# Designing a minibinder against CHRD

A methionine lies on a strand of the target, CHRD from Cytophagales, in a site it shares with two histidines and several proline-containing loops. The binder is a 68-residue miniprotein with two helices.

Target sequence: MNTKKWLMAMALMAAPILMVSCNDDDDSTPDDPNDTFGATLNGGQEVPPTSSTATGTYTANYNRVTRVLSYTVAYQGFTPTMGHIHSVTATTAEGNNGPVSIPFQGSLASPISGTVALSQAQQDEMYARRTYVNLHSAQFPNGEIRGNVRQTD

Starting binder: DEELAAKVEKAMKAYMEEMREYVKLNLPDDPEKAEKYARKYMRQFMRNMRPYLREQEKKKKKKKKKKQ

Predicted complex (target, then binder):
């Protein structure tokens, strides 16, 4: 490990006072590749709305360098049979439906968690506010609760 | 019960159609991989259906007690 080499590069420097204060723990890299996303899930956001009283929360971290999305969906009040992230062709997710973009893998017990690598199109759709999280049930096979995905950081 | 069976059949058909479309859009050039995913998703659906069915049986028994 060449810690001396990176210190030497940073020490370009002759600015002695500011070098010490923030260097290693608060290294101001120009670009943090991680962005956070979220959604509040309820029946009122379904298209058409459901009368479900179930609720949920989607949170996720996306790394723009690795293109890996890490997500968690916590929910209560119903038993889902499937869960997905969908994308729409309209300019925004609200009021519109679209096909499955990312199916949730593994257990649907709350909390649902997973990781997935995004394609360029999936990334672009997410940042463009054209994606939503949908949890389906047998009673509401097209979706019981839904939340439109938005960047939160 | 016929009503519950109809709901389950409708949910299964909707799930199968949605996942078939997903596989076509995302795995169009690999039918062996597409079938592997379809089997995985069907197993996941069946696994998640059991808790739903148990919930529906409880609700049906509770409704019968109220009507008696």
């Amino acid at each position: 490990m060449n810690t001396k080499k990176w210190l030497m590069a940073m020490a370009l420097m002759a600015a002695p006072i500011l070098m010490v204060s923030c260097n290693d723990d608060d290294d101001s890299t120009p670009d943090d590749p991680n962005d956070t996303f979220g959604a509040t899930l309820n029946g009122g956001q379904e298209v058409p709305p459901t009368s479900s009283t179930a609720t949920g929360t989607y949170t996720a971290n996306y790394n723009r360098v690795t293109r890996v999305l890490s997500y968690t969906v916590a929910y209560q009040g119903f038993t889902p049979t499937m869960g997905h992230i969908h994308s729409v062709t309209a300019t925004t997710a609200e009021g519109n439906n679209g096909p499955v973009s990312i199916p949730f893998q593994g257990s649907l017990a709350s909390p649902i968690s997973g990781t997935v690598a995004l394609s360029q199109a999936q990334q672009d759709e997410m940042y463009a506010r054209r994606t939503y999280v949908n949890l389906h049930s047998a009673q509401f096979p097209n979706g019981e609760i839904r939340g439109n995905v938005r960047q939160t950081d | 019960d016929e009503e519950l069976a109809a709901k389950v059949e409708k949910a299964m058909k909707a799930y199968m159609e949605e996942m078939r479309e997903y596989v076509k859009l995302n795995l169009p050039d690999d039918p062996e991989k597409a079938e592997k995913y379809a089997r995985k998703y069907m197993r996941q659906f069946m696994r998640n259906m059991r808790p739903y069915l148990r919930e529906q049986e409880k609700k049906k028994k509770k409704k019968k007690k109220k009507k008696q």

All structures and effects here come from comparing computed models, and none is measured. Each design applies swaps to the parent sequence, meaning the best binder so far. Residues belong to the binder unless labelled as the target's.

## The two binder helices

The first design combines L25V in helix 1 with E55N in helix 2. The starting binder has no reliable placement on the target, so the old residues have no known partners. The design scores below the parent and also lacks a dependable pose.

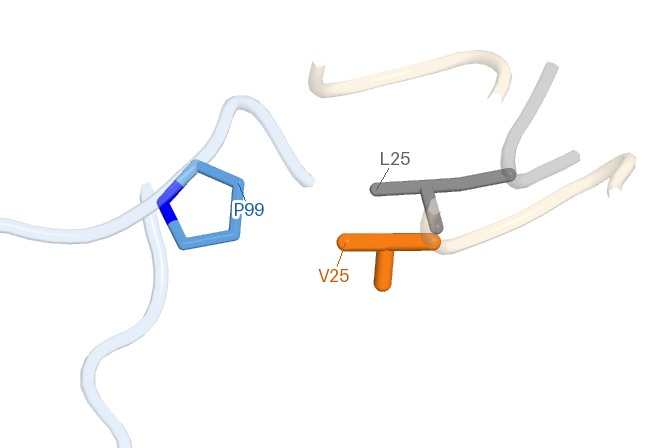
L25V near target Pro99, with the old side chain gray, the new one orange and the target blue. Throughout, dashed lines are the polar contacts of just the one model drawn; the text goes by what most predictions agree on, which may be fewer bonds.

Y15D and E18S shorten two helix 1 side chains, while Y52F removes a hydroxyl from helix 2. Together they are expected to hurt. No trustworthy contacts emerge to explain why.

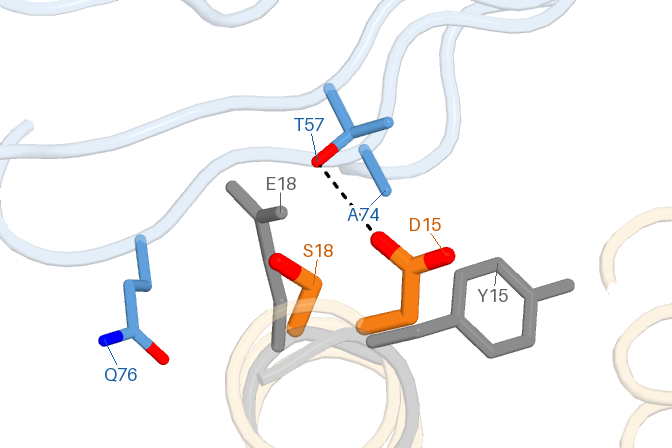
E18S and Y15D with target Thr57, Ala74 and Gln76, the old binder overlaid on the new pose.

A14S, E18A and Y22L all fall in helix 1, and the design scores below the parent. Its placement stays uncertain, so the cost of losing a charge or a ring cannot be judged.

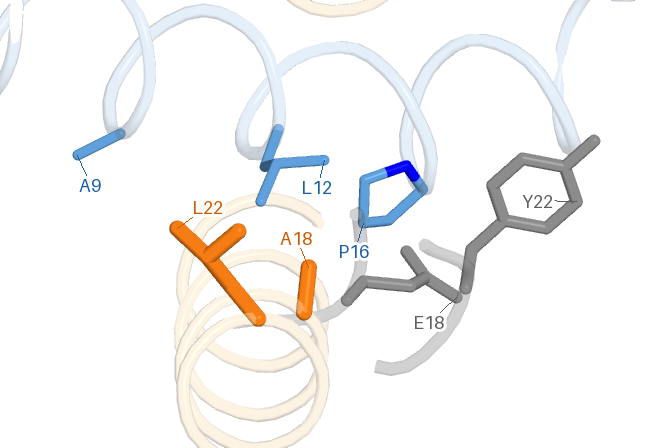
Y22L and E18A with target Ala9, Leu12 and Pro16, the old binder overlaid on the new pose.

Y22L returns with E18D and, in helix 2, Y41N. This set is expected to hurt. Removing two rings may leave less surface for packing, though there is no settled pose to confirm it.

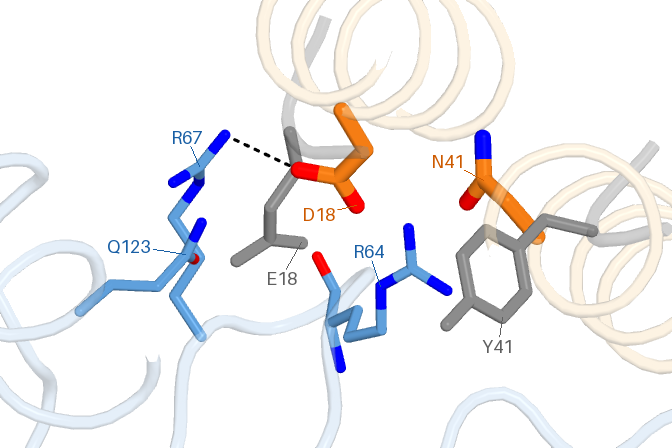
E18D and Y41N with target Arg64, Arg67 and Gln123, the old binder overlaid on the new pose.

Y15F drops a hydroxyl and Y41R exchanges a ring for a positive charge. The pair scores below the starting binder, which remains the parent. The docking is again too uncertain to interpret.

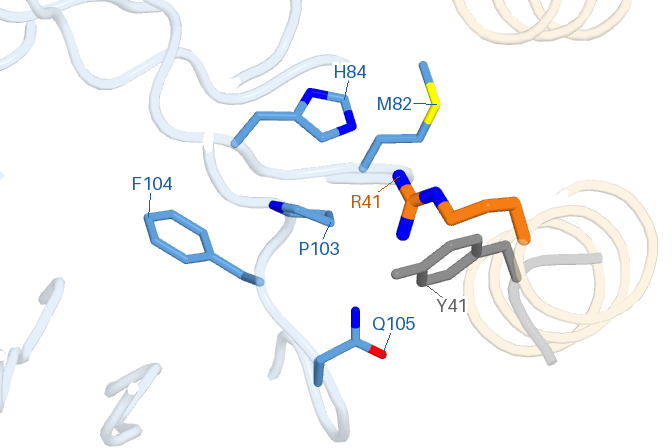
Y41R with target Met82, His84, Pro103 and Gln105.

K40H replaces a flexible, charged lysine in helix 2 with a compact histidine. It scores above the parent and is carried forward. The binder now has a credible pose, with His40 just grazing target Gln105. So light a contact explains little, and removing lysine may matter more than adding histidine.

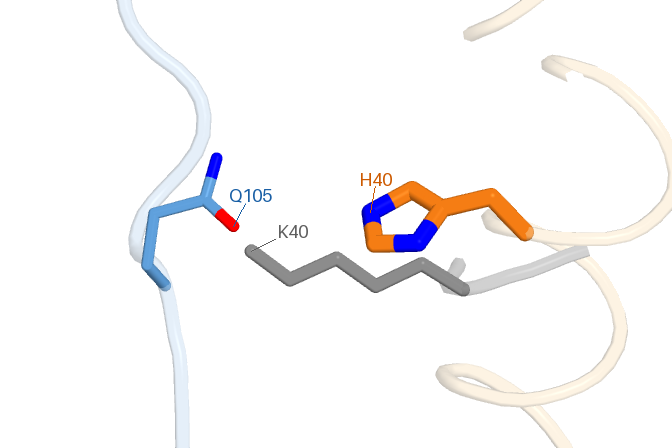
K40H beside target Gln105.

## Around target Met82 and its neighboring loops

Y15N, E18F and Y52W alter three contact residues: Tyr15 lies against target Met82, Glu18 against target Val100, and Tyr52 against target Thr79 and Ala138. The design scores far below the parent and loses its defined pose. Asparagine may cover the methionine poorly, but any of the three swaps could be responsible.

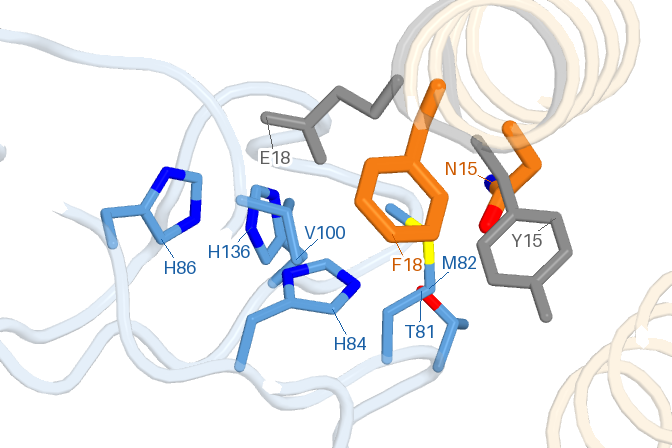
E18F and Y15N with target Thr81, Met82, Val100 and His136.

Y41W enlarges a helix 2 ring that only brushes target Pro103. The swap is expected to help and joins the parent sequence. Trp41 rests on target Met82, plausibly because a broad indole suits that flexible, nonpolar side chain. The binder also shifts. Tyr15 gains a hydrogen bond to target Thr81 and packs against it and target His136, while Met19 leaves target His84 and Pro103, and Tyr22 leaves target Ser101.

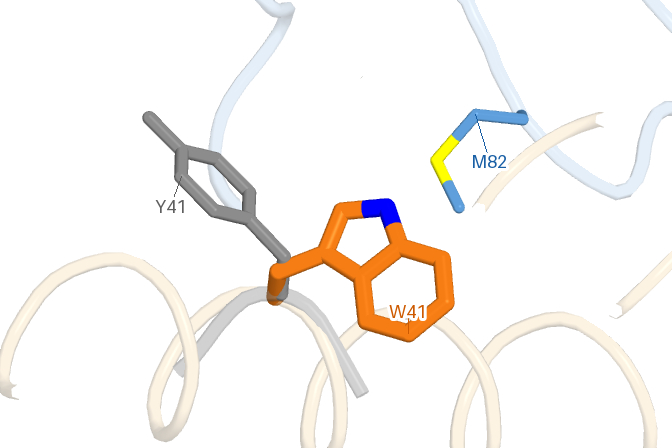
Y41W with target Met82, the old binder overlaid on the new pose.

Among D1K, Q44M and R54K, only Q44M changes a steady contact: Gln44 lies against target Gln105 and hydrogen-bonds to the backbone of target Gly106. The result scores far below the parent, with no reliable pose. Methionine's side chain cannot replace that bond, which may contribute.

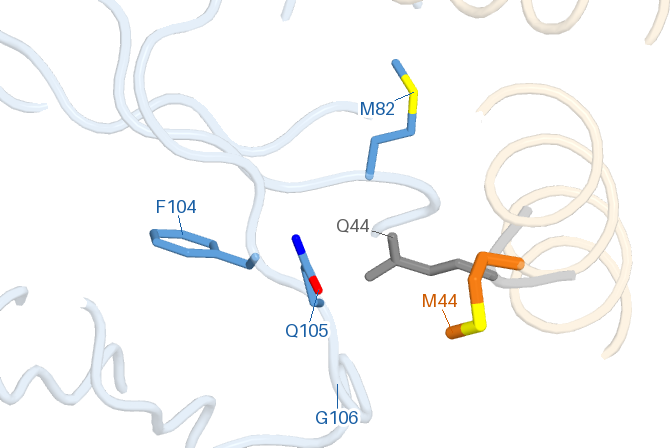
Q44M with target Met82, Phe104, Gln105 and Gly106.

L4M, E21I and L25I run along helix 1, where Glu21 and Leu25 touch target Pro99 and Leu4 has no regular partner. They are expected to hurt badly. The placement becomes uncertain, perhaps because two beta-branched isoleucines suit the helix poorly.

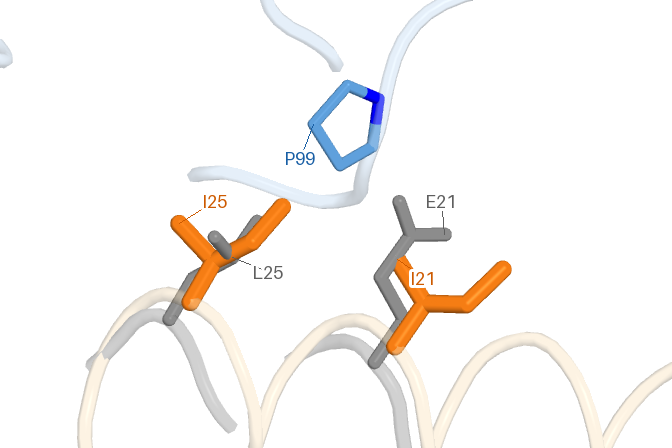
L25I and E21I beside target Pro99.

The next design carries Y15Q, W41E and R54H. Both old rings contact target Met82, and Tyr15 also hydrogen-bonds to target Thr81 and the backbone of target Ser137, whereas Arg54 makes no lasting contact. It scores far below the parent. The pose dissolves, probably because polar side chains cannot replace the aromatic cover over the methionine.

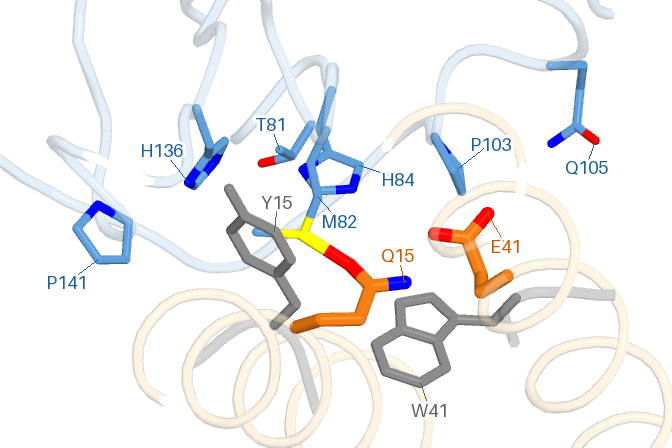
Y15Q and W41E with target Thr81, Met82, His136 and Pro141.

Y15L, L25P and R50E replace that same tyrosine, the leucine on target Pro99 and an arginine with no steady partner. A large drop follows, leaving the design well below the parent and without a clear placement. Leucine cannot make the tyrosine's side-chain hydrogen bonds, and proline may distort helix 1.

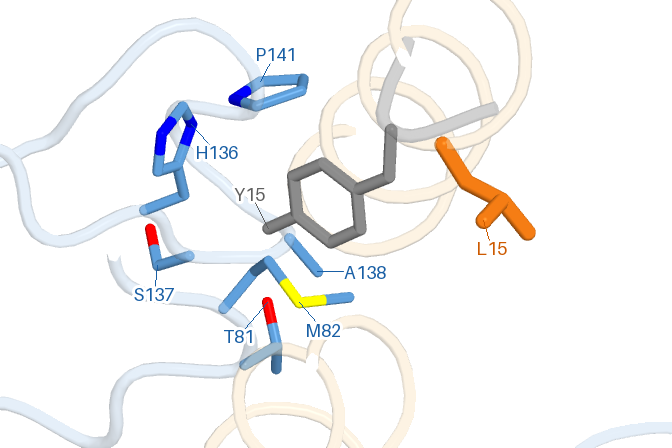
Y15L overlaid on the earlier pose, with target Thr81, Met82, His136 and Ser137.

## Facing target Val100 and Gln105

E18M changes the glutamate resting on target Val100, while R50K and L53I alter helix 2 positions without stable target contacts. The combination is expected to hurt greatly. No dependable pose remains, and the contacts do not reveal which swap is responsible.

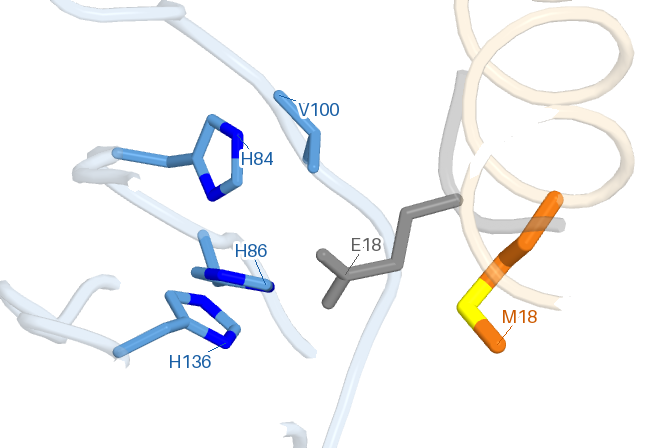
E18M overlaid on the earlier pose, with target His84, His86, Val100 and His136.

K10R, L27Y and H40E span helix 1, the connecting loop and helix 2. Of the old residues, only His40 engages the target, by now through a hydrogen bond to target Gln105. This design scores above the parent and replaces it. Arg10 skims target Pro141, Tyr27 and Glu40 find no steady partner, and Lys7 gains a hydrogen bond to target Gln139. The histidine's bond appears dispensable, possibly offset by the helix 1 gains.

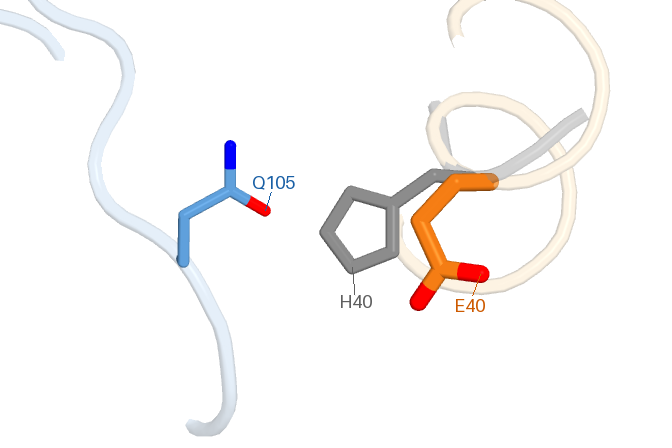
H40E beside target Gln105.

E18N and L25Y change the residues lying on target Val100 and Pro99, respectively. The pair scores far below the parent and cannot be placed reliably. Asparagine's weak helix preference or tyrosine's bulk could be the cause.

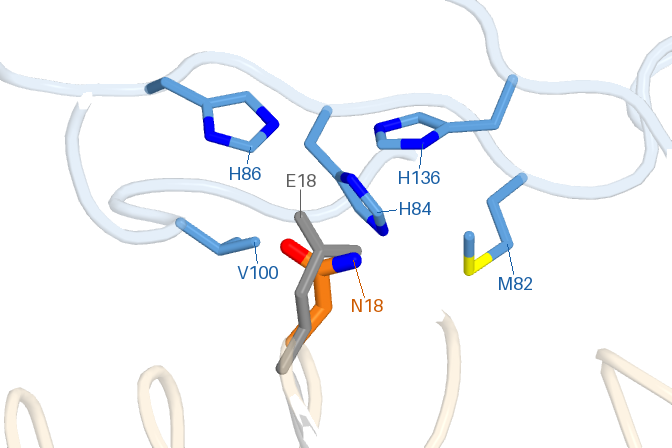
E18N with target His84, His86, Val100 and His136.

E18M now comes with Q44S. In the parent, Glu18 touches target Val100, while Gln44 lies on target Gln105 and hydrogen-bonds to the backbone of target Phe104 and Gly106. The swaps are expected to help, and both are kept. Met18 reaches target His136, Ser44 lightly touches the glutamine's former partners, and Asn48 gains hydrogen bonds to the backbone of target Gly106 and Leu108. The smaller serine may let helix 2 settle against that loop, though neither swap can be credited alone.

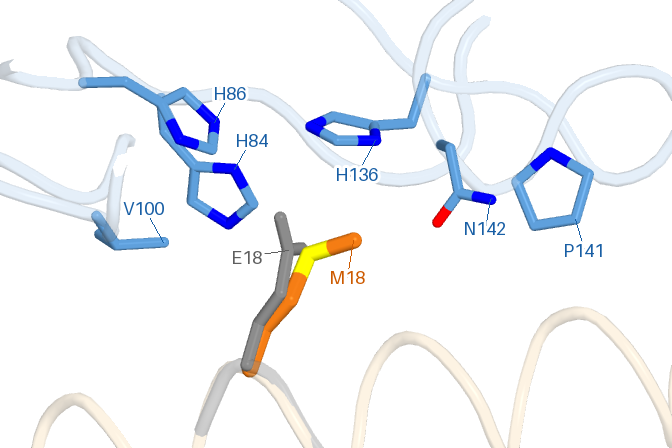
E18M with target His84, Val100, His136 and Pro141.

## The edge at target Thr79 and Ala138

Y52W alone enlarges the ring lying across target Thr79, Thr81 and Ala138. It scores far below the parent. The pose is no longer reliable, suggesting that the indole is hard to accommodate in this sequence.

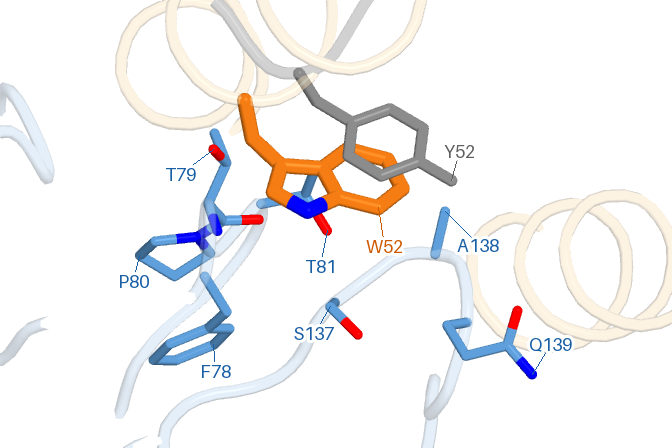
Y52W overlaid on the earlier pose, with target Thr79, Thr81, Ala138 and Gln139.

Another design combines Y52W with A14V and L25E. Tyr52 starts with the same partners, Ala14 grazes target Pro141 and Asn142, and Leu25 sits on target Pro99. The design scores above the parent, and all three swaps are retained. Val14 packs against target Pro141, Trp52 adds target Gln139 to the tyrosine's contacts, and Met49 meets target Ala138. Positions 21 and 25 release target Pro99, and Lys7 stops packing against target Ala138 and Gln139. Since Y52W alone is expected to hurt, the helix 1 swaps may reseat the binder enough to admit the larger ring.

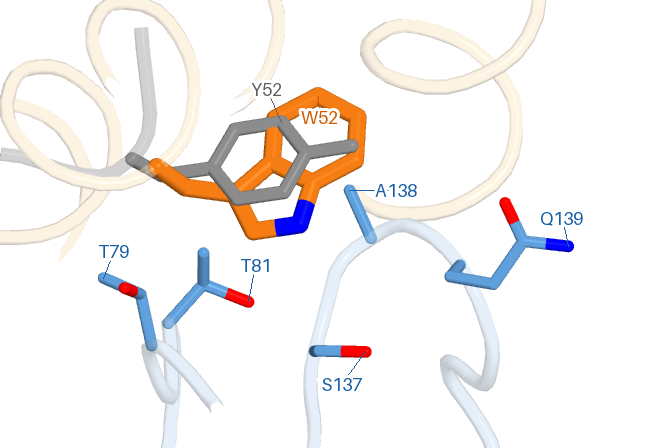
Y52W with target Thr79, Thr81, Ala138 and Gln139.

## The whole interface

That last design is the best overall and scores far above the start. It carries K10R, A14V, E18M, L25E, L27Y, K40E, Y41W, Q44S and Y52W.

Final binder: DEELAAKVERAMKVYMEMMREYVKENYPDDPEKAEKYAREWMRSFMRNMRPWLREQEKKKKKKKKKKQ

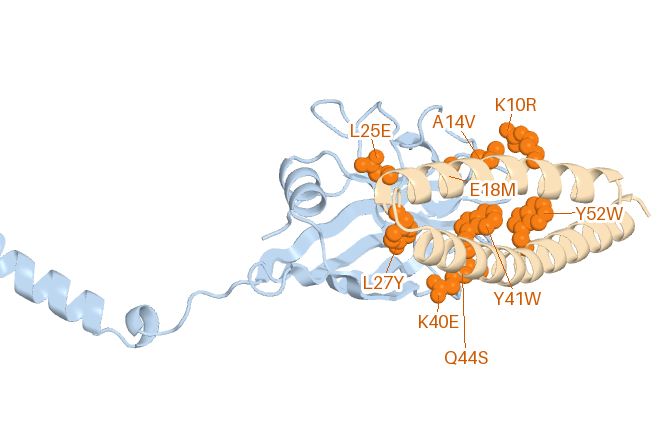
The final complex, with the target pale blue, the binder pale orange and side chains that differ from the start as orange spheres.

The predictions favor aromatic cover over target Met82, supplied by Tyr15, Trp41 and Phe45, with Tyr15 also hydrogen-bonding to target Thr81 and the backbone of target Ser137. Around this center they favor nonpolar packing: Val14 on target Pro141, Met18 on target Val100 and His136, Tyr22 and Tyr37 on target Pro103, and Ala11, Met49 and Trp52 around target Ala138. Short polar side chains at positions 44 and 48 suit the backbone around target Gly106, and Lys7 offers a hydrogen bond to target Gln139.

The models argue against removing the rings at positions 15 and 41 or making position 44 nonpolar, although those swaps are seen only in combination. Contact with target Pro99 appears optional. Methionine at 18 and tryptophan at 52 are favored only in certain company, so neither should be transferred without its accompanying swaps.